The binder in this exercise covers a surface built mostly from β-strands, together with a short helical stretch and neighbouring loops, where nonpolar side chains lie among charged and polar ones. That surface belongs to the chemotaxis protein CheW from Spartinivicinus, and the binder is a 63-residue helical miniprotein. Every structure and binding effect described here is inferred by computation, not observed.

The target sequence is: MITTHQPAAPEQKTLATLVEGRYVLHFMVADVQCCLPVDHIKRIITLADLFKTPKAPSYMVGMLNLHGQAIPIIDPCMYLQLGTPKPYSIETTIIICRYNKHLFGIAVGQVMDIDILGSENLQYIESKHSPFIGTVNFNKTISFILDVKYLAQSCETI

The starting binder is: NIPYGKLRGYIRYEQFKPLMEDNGFSEEQIEKLKPNEELTEEEQDARFQEALSEFMESILANQ

Predicted starting complex, target first:
Amino acid sequence: MITTHQPAAPEQKTLATLVEGRYVLHFMVADVQCCLPVDHIKRIITLADLFKTPKAPSYMVGMLNLHGQAIPIIDPCMYLQLGTPKPYSIETTIIICRYNKHLFGIAVGQVMDIDILGSENLQYIESKHSPFIGTVNFNKTISFILDVKYLAQSCETI
Amino acid sequence: NIPYGKLRGYIRYEQFKPLMEDNGFSEEQIEKLKPNEELTEEEQDARFQEALSEFMESILANQ
């Protein structure tokens, strides 16, 4: 008796395991709905006074002092080229993100809600150079799942 | 050895506990996320969704 089997493609199974069953926070980046895994979120705060540094990249909003730690804040609309950036205001939200013990923040628009990723509504993007892991439906529209590693690279030159 | 439903509950508790702590939630509010052996999986999910709604209401009220 000989059994043979064809396991799911390792790349597909690994990606589904990485995102399926995870909770994500949805928010607006300009006119694009996006989300991030909760595991990478440290704080959600309103826009605070930020300090500018010389020679900062154009997508850098400024530096935030959080309990004595200087945290770079970027504009993901500019960094990811997702359309026309909106002016920052008291309604702008900063999401403090964590990747590999590094902290950085993103300036976003409307924070919306948290939900769980299910395999049946998740479509992943197979490009390793994409700033998105994939997409999920939320509120009858597409929400782009941001790759936190890709976002964190914005701060490697700061 | 933790039953399957409890394992999922402990995993999401560990996901959300630091986030809620860092965003000003009390230990009492966070404790609602802990798995409870006396609850069914559905009851635990409902309790978690209530805690999650409280978190989101607080976050949105501060915007």
């Amino acid at each position: 008796m000989i059994t043979t089997h064809q396991p799911a493609a390792p790349e597909q199974k690994t990606l589904a395991t990485l995102v399926e069953g995870r909770y994500v926070l949805h928010f607006m980046v300009a006119d694009v709905q996006c989300c991030l895994p909760v595991d990478h979120i440290k704080r959600i705060i309103t826009l605070a006074d930020l300090f500018k540094t010389p020679k900062a990249p154009s997508y850098m909003v400024g530096m935030l002092n959080l309990h004595g730690q200087a945290i770079p804040i970027i504009d993901p609309c500019m960094y990811l080229q997702l359309g026309t950036p909106k002016p920052y205001s008291i309604e702008t939200t900063i999401i403090i993100c964590r990747y590999n013990k590094h902290l950085f923040g993103i300036a976003v628009g409307q924070v919306m809600d948290i939900d769980i990723l299910g395999s049946e509504n998740l479509q992943y993007i197979e490009s390793k150079h994409s700033p998105f892991i994939g997409t999920v439906n939320f509120n009858k529209t597409i929400s782009f799942i941001l790759d936190v590693k890709y976002l964190a690279q914005s701060c490697e030159t700061i | 050895n933790i039953p399957y439903g409890k394992l999922r509950g402990y995993i999401r508790y560990e996901q959300f506990k630091p986030l809620m702590e860092d965003n000003g939630f009390s230990e009492e509010q966070i404790e609602k996320l802990k798995p409870n052996e006396e609850l069914t999986e559905e009851e635990q999910d409902a309790r978690f969704q209530e805690a999650l709604s409280e978190f989101m209401e607080s976050i949105l009220a501060n915007q």

Each variant carries one mutation in the binder and is compared with the reference, the best design so far. The first reference is the starting binder, which has no reliable predicted position on the target.

We begin with leucine 52 to phenylalanine, in the binder's third helix, where the leucine has no assignable contacts. If the binder takes on this mutation, its engagement with the target will likely be impaired. The variant also lacks a reliable position, so contacts cannot explain the loss.

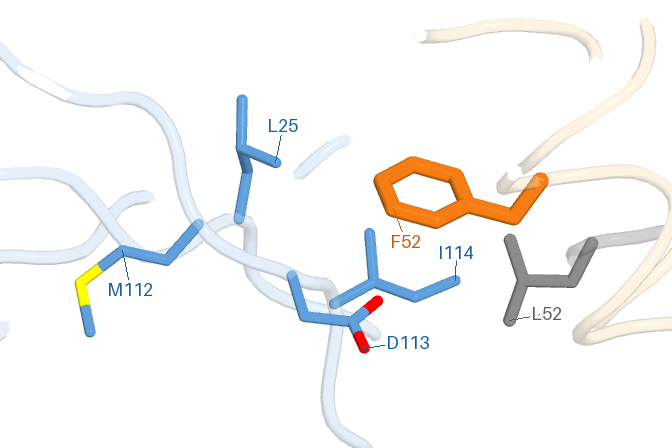
Leucine 52 to phenylalanine with target Leu25, Met112, Asp113 and Ile114; in the close-ups the old side chain is gray, the new one orange and target residues blue. Dashes in these pictures mark polar contacts in a single prediction; the text goes by what most predictions agree on, which may be fewer bonds.

Asparagine 23 to aspartate puts a negative charge in the first helix, at a site with no known partners. The binder with this mutation is predicted to underperform the reference. Its placement stays uncertain, and so does the cause.

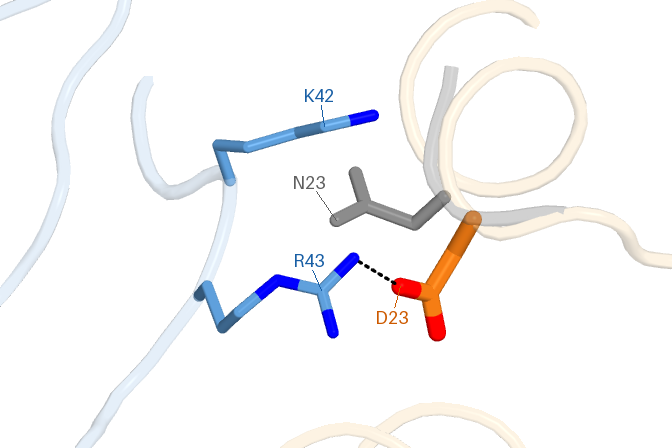
Asparagine 23 to aspartate with target Lys42 and Arg43, the old binder superposed on the new pose.

Asparagine 62 to histidine alters the end of the third helix, whose contacts are likewise undefined. The resulting complex is likely about as tight as the reference's. No dependable binding mode emerges.

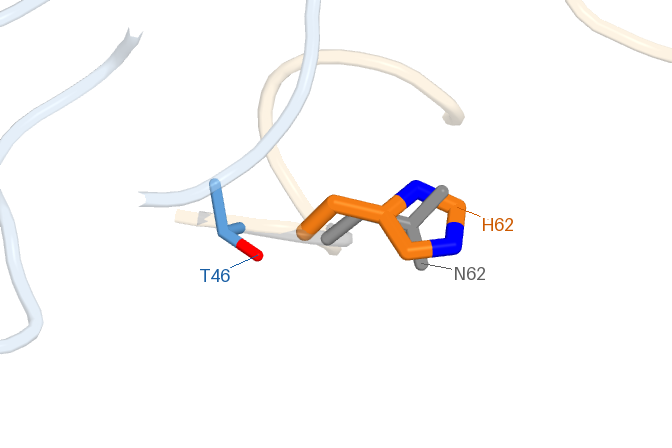
Asparagine 62 to histidine with target Thr46.

Glutamate 27 to lysine reverses a charge in the second helix, again without an established partner. In this variant, predicted recognition of the target roughly equals that of the reference. The binder remains unsettled.

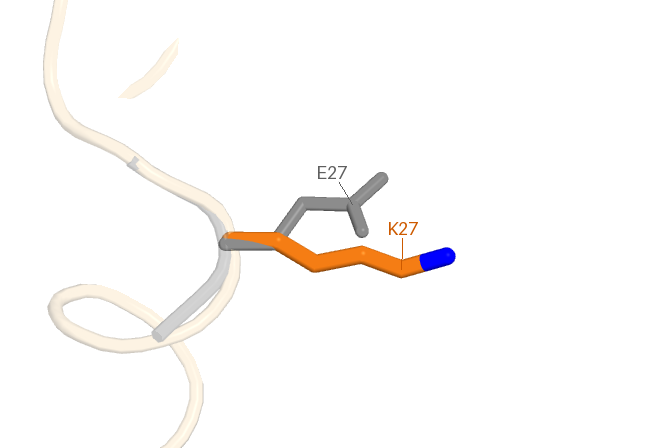
Glutamate 27 to lysine, with no target residue close enough to draw.

Asparagine 62 to threonine tries a small, branched side chain at the end of the third helix. The bottom line is that predicted binding is essentially unaffected. Neither substitution here settles the binder, and the starting design remains the reference.

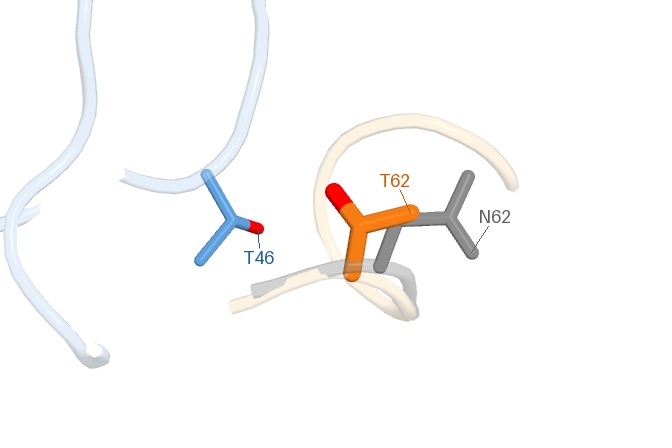
Asparagine 62 to threonine with target Thr46.

Phenylalanine 16 to leucine replaces a first-helix ring, so far without assignable contacts, with a smaller aliphatic group. With this mutation, engagement will likely be greatly enhanced. The binder now adopts a well-defined position, with Leu16 resting against target Val38. Leucine plausibly fits a space where the rigid ring keeps the helix from seating. This variant becomes the reference.

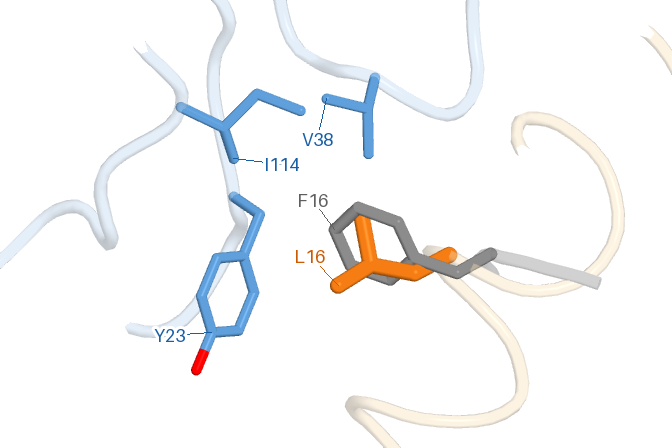
Phenylalanine 16 to leucine with target Tyr23, Val38 and Ile114.

Phenylalanine 55 to alanine removes a third-helix ring that lies against target Ile114. The binder with alanine is predicted to fall far short of the reference. It loses its defined position, probably because a methyl group cannot cover the nonpolar surface that the ring buried.

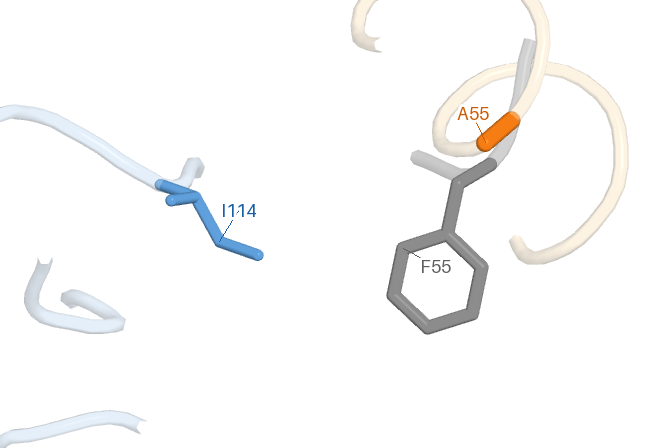
Phenylalanine 55 to alanine with target Ile114, the variant superposed on the earlier pose.

Glutamine 15 to threonine shortens a first-helix residue that hydrogen-bonds to the backbone of target Gly21 and Tyr23. The complex is likely much looser than with the reference. No reliable arrangement remains. Threonine is polar too, but presumably lacks the reach to make those bonds.

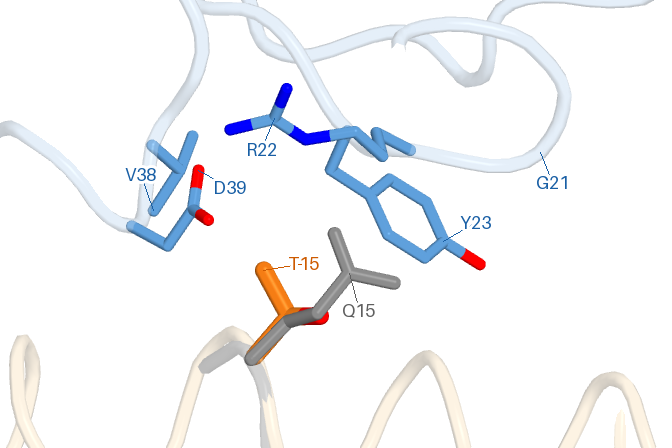
Glutamine 15 to threonine with target Gly21, Arg22, Tyr23, Val38 and Asp39.

Leucine 52 to phenylalanine returns, now in a reference where the leucine touches target Ile114. In this variant, predicted recognition is far poorer, and the placement becomes uncertain. The ring fares worse in both backgrounds, which suggests that it is too bulky or the wrong shape for this site.

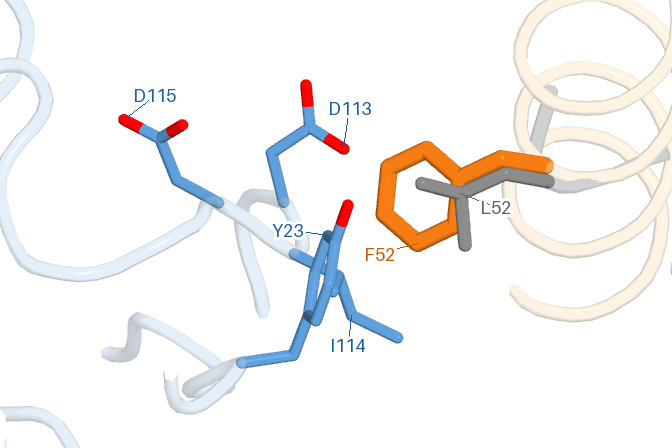
Leucine 52 to phenylalanine with target Tyr23, Asp113, Ile114 and Asp115, the variant superposed on the earlier pose.

Phenylalanine 48 to tyrosine adds a hydroxyl to a third-helix ring that packs against target Tyr23. The upshot is much poorer predicted binding. The binder no longer docks consistently, perhaps because the hydroxyl crowds its neighbours or is buried without a partner.

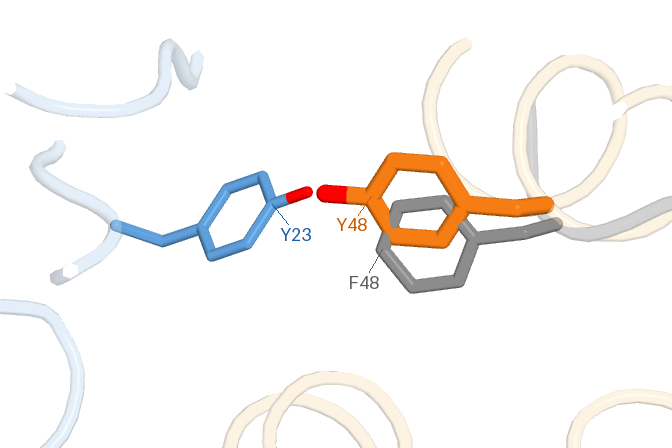
Phenylalanine 48 to tyrosine with target Tyr23, the variant superposed on the earlier pose.

Arginine 12 to valine changes another neighbour of target Tyr23, this time in the first helix. If the binder takes on valine, its engagement will likely be severely impaired. The defined binding mode disappears. Arginine's long side chain can lie along an aromatic ring, whereas valine may fall short and is also less suited to a helix.

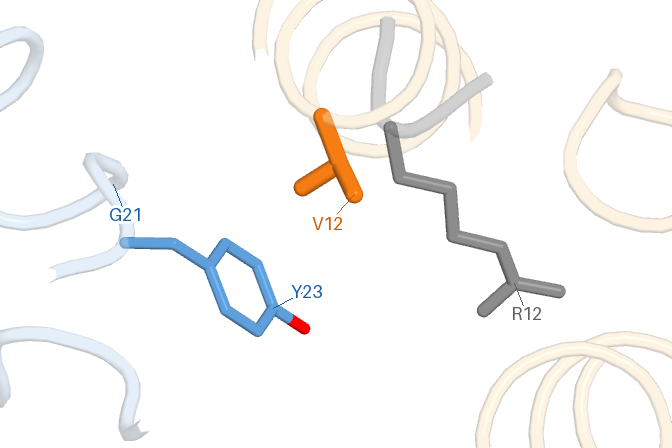
Arginine 12 to valine with target Gly21 and Tyr23.

Leucine 19 to threonine affects a first-helix residue nestled against target Val38 and Ile41. This binder is expected to underperform the reference by a wide margin. It has no settled position, plausibly because a shorter, partly polar side chain fills that hydrophobic spot poorly.

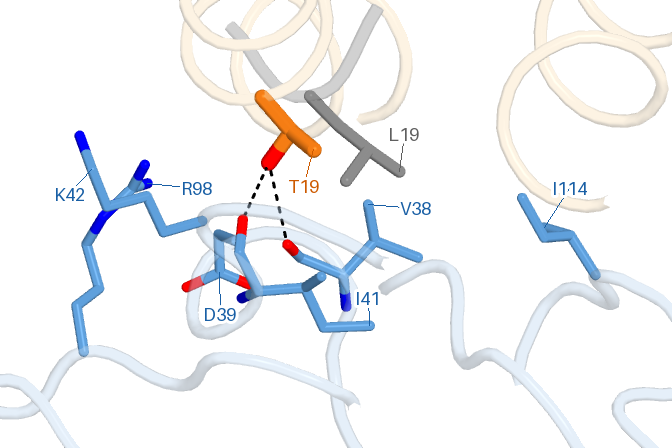
Leucine 19 to threonine with target Val38, Asp39, Ile41, Lys42, Arg98 and Ile114.

Glutamine 63 to histidine changes the binder's C-terminal residue, which hydrogen-bonds to target Thr93. The complex is likely far looser than with the reference, and its geometry becomes unreliable. Histidine can form hydrogen bonds, but its ring may not reproduce the position of glutamine's flexible amide.

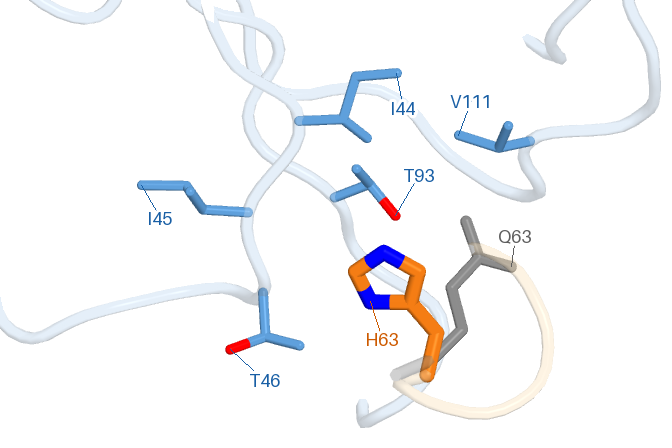
Glutamine 63 to histidine with target Ile44, Ile45, Thr46, Thr93 and Val111.

Leucine 60 to lysine places a charge in the third helix, where the leucine contacts target Val111. In this variant, predicted recognition improves over the reference. Lys60 packs against target Met112, hydrogen-bonds to its backbone and forms a salt bridge with target Asp113. Elsewhere, binder Leu16 gains a contact with target Ile114. Lysine probably suits this spot because its hydrocarbon stem still packs while its charged tip finds polar partners. This is the new reference.

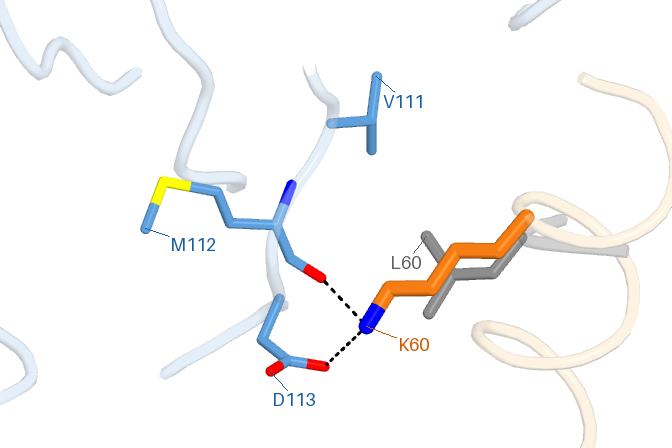
Leucine 60 to lysine with target Val111, Met112 and Asp113.

Leucine 16 to phenylalanine restores the original ring where leucine now touches target Val38 and Ile114. The net result is much poorer predicted binding. The binder is again without a defined position, so Lys60 does not compensate for what appears to be a poor fit of the ring.

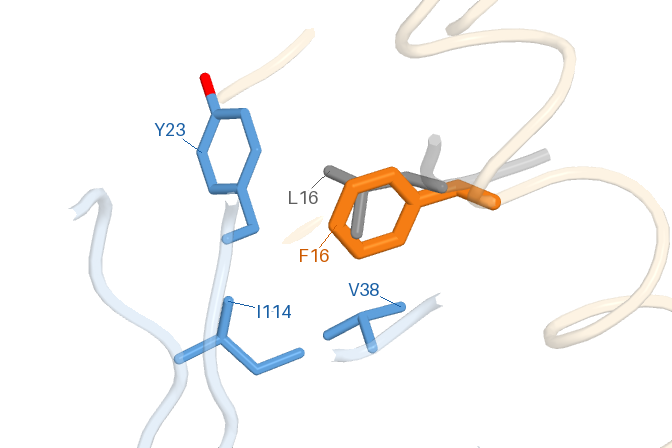
Leucine 16 to phenylalanine with target Tyr23, Val38 and Ile114.

Phenylalanine 48 to tyrosine is retested with Lys60 present, the ring still lying against target Tyr23. With tyrosine, engagement will likely be strongly impaired. Docking is unreliable once more, supporting the idea that this site has no place for a hydroxyl.

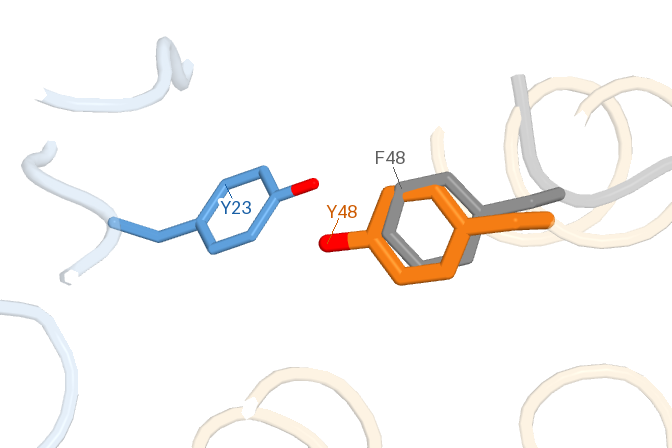
Phenylalanine 48 to tyrosine with target Tyr23.

Glutamine 49 to glutamate charges a third-helix residue that has no persistent contact with the target. The binder with this mutation is predicted to roughly match the reference. Glutamate finds no partner either, which fits the neutral result, and the mutation is not kept.

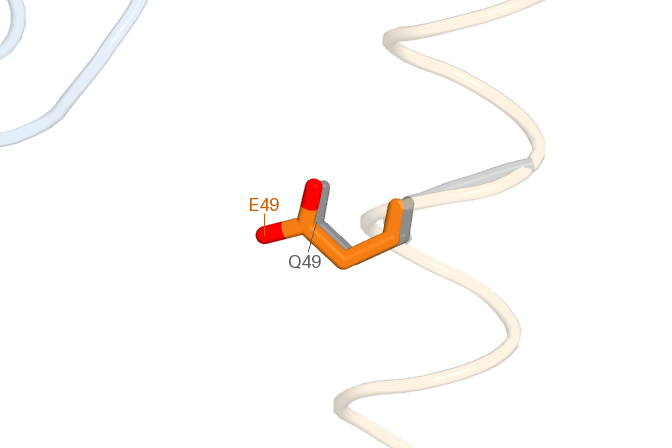
Glutamine 49 to glutamate, with no target residue close enough to draw.

Isoleucine 11 to glutamate charges a first-helix residue that also makes no lasting target contact. The complex is likely tighter than with the reference. Glu11 gains no steady partner on the target, so the contacts do not explain the improvement, though glutamate may favor the binder's own helix. This variant becomes the reference.

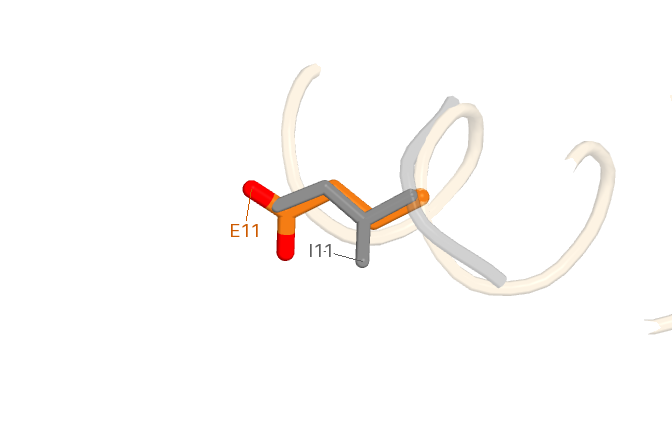
Isoleucine 11 to glutamate, with no target residue close enough to draw.

Asparagine 36 to aspartate changes a binder loop residue with no regular target contact. In this variant, predicted recognition is about equal to that of the reference. Aspartate also stays out of the interface, and the reference stands.

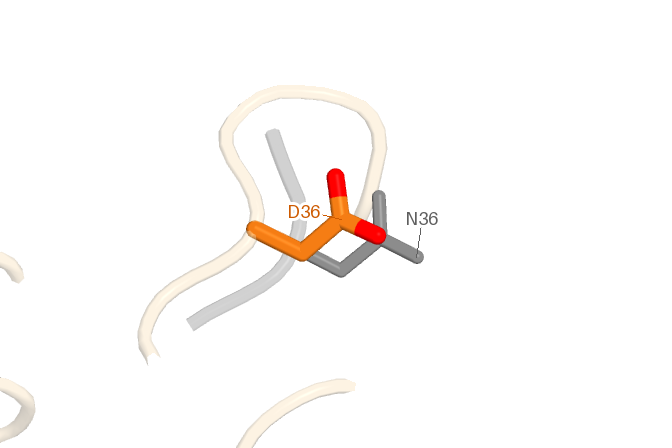
Asparagine 36 to aspartate, with no target residue close enough to draw.

The best design overall combines phenylalanine 16 to leucine, leucine 60 to lysine and isoleucine 11 to glutamate. It has a well-defined modelled interface and is predicted to bind far better than the starting binder.

Its sequence is: NIPYGKLRGYERYEQLKPLMEDNGFSEEQIEKLKPNEELTEEEQDARFQEALSEFMESIKANQ

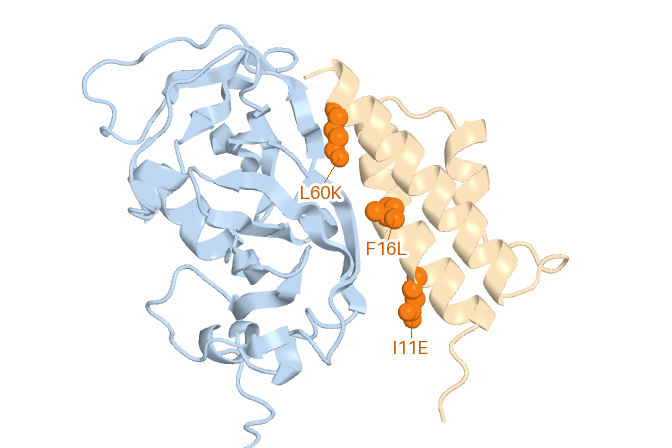
The final complex, with the target pale blue, the binder pale orange and the side chains that differ from the start as orange spheres.

On this target, the predictions favor a closely fitted hydrophobic centre supplied by the binder's first and third helices. Leucines at binder positions 16, 19 and 52 and phenylalanine at 55 together cover target Val38, Ile41 and Ile114, while binder Phe48 and the long Arg12 meet target Tyr23. Binder Met56 and Ile59, never varied, extend the packing to target Leu25 and Ile44.

Around that centre, the predictions favor polar side chains with enough reach: binder Gln15 to the backbone of target Gly21 and Tyr23, Lys60 to target Met112 and Asp113, and Gln63 to target Thr93. In the final model, binder Asp22 also pairs with target Lys42, and binder Asn23 bonds to the backbone of target Lys42 and Ile44. Glutamate is preferred to isoleucine at binder position 11, for reasons that remain unclear.

The binder changes to avoid, by these predictions, are phenylalanine at 16 or 52, tyrosine at 48, histidine at 63, and the shorter side chains tried at 12, 15, 19 and 55. Aspartate at 23 is also disfavored, though it was tested only before the binder had a defined position.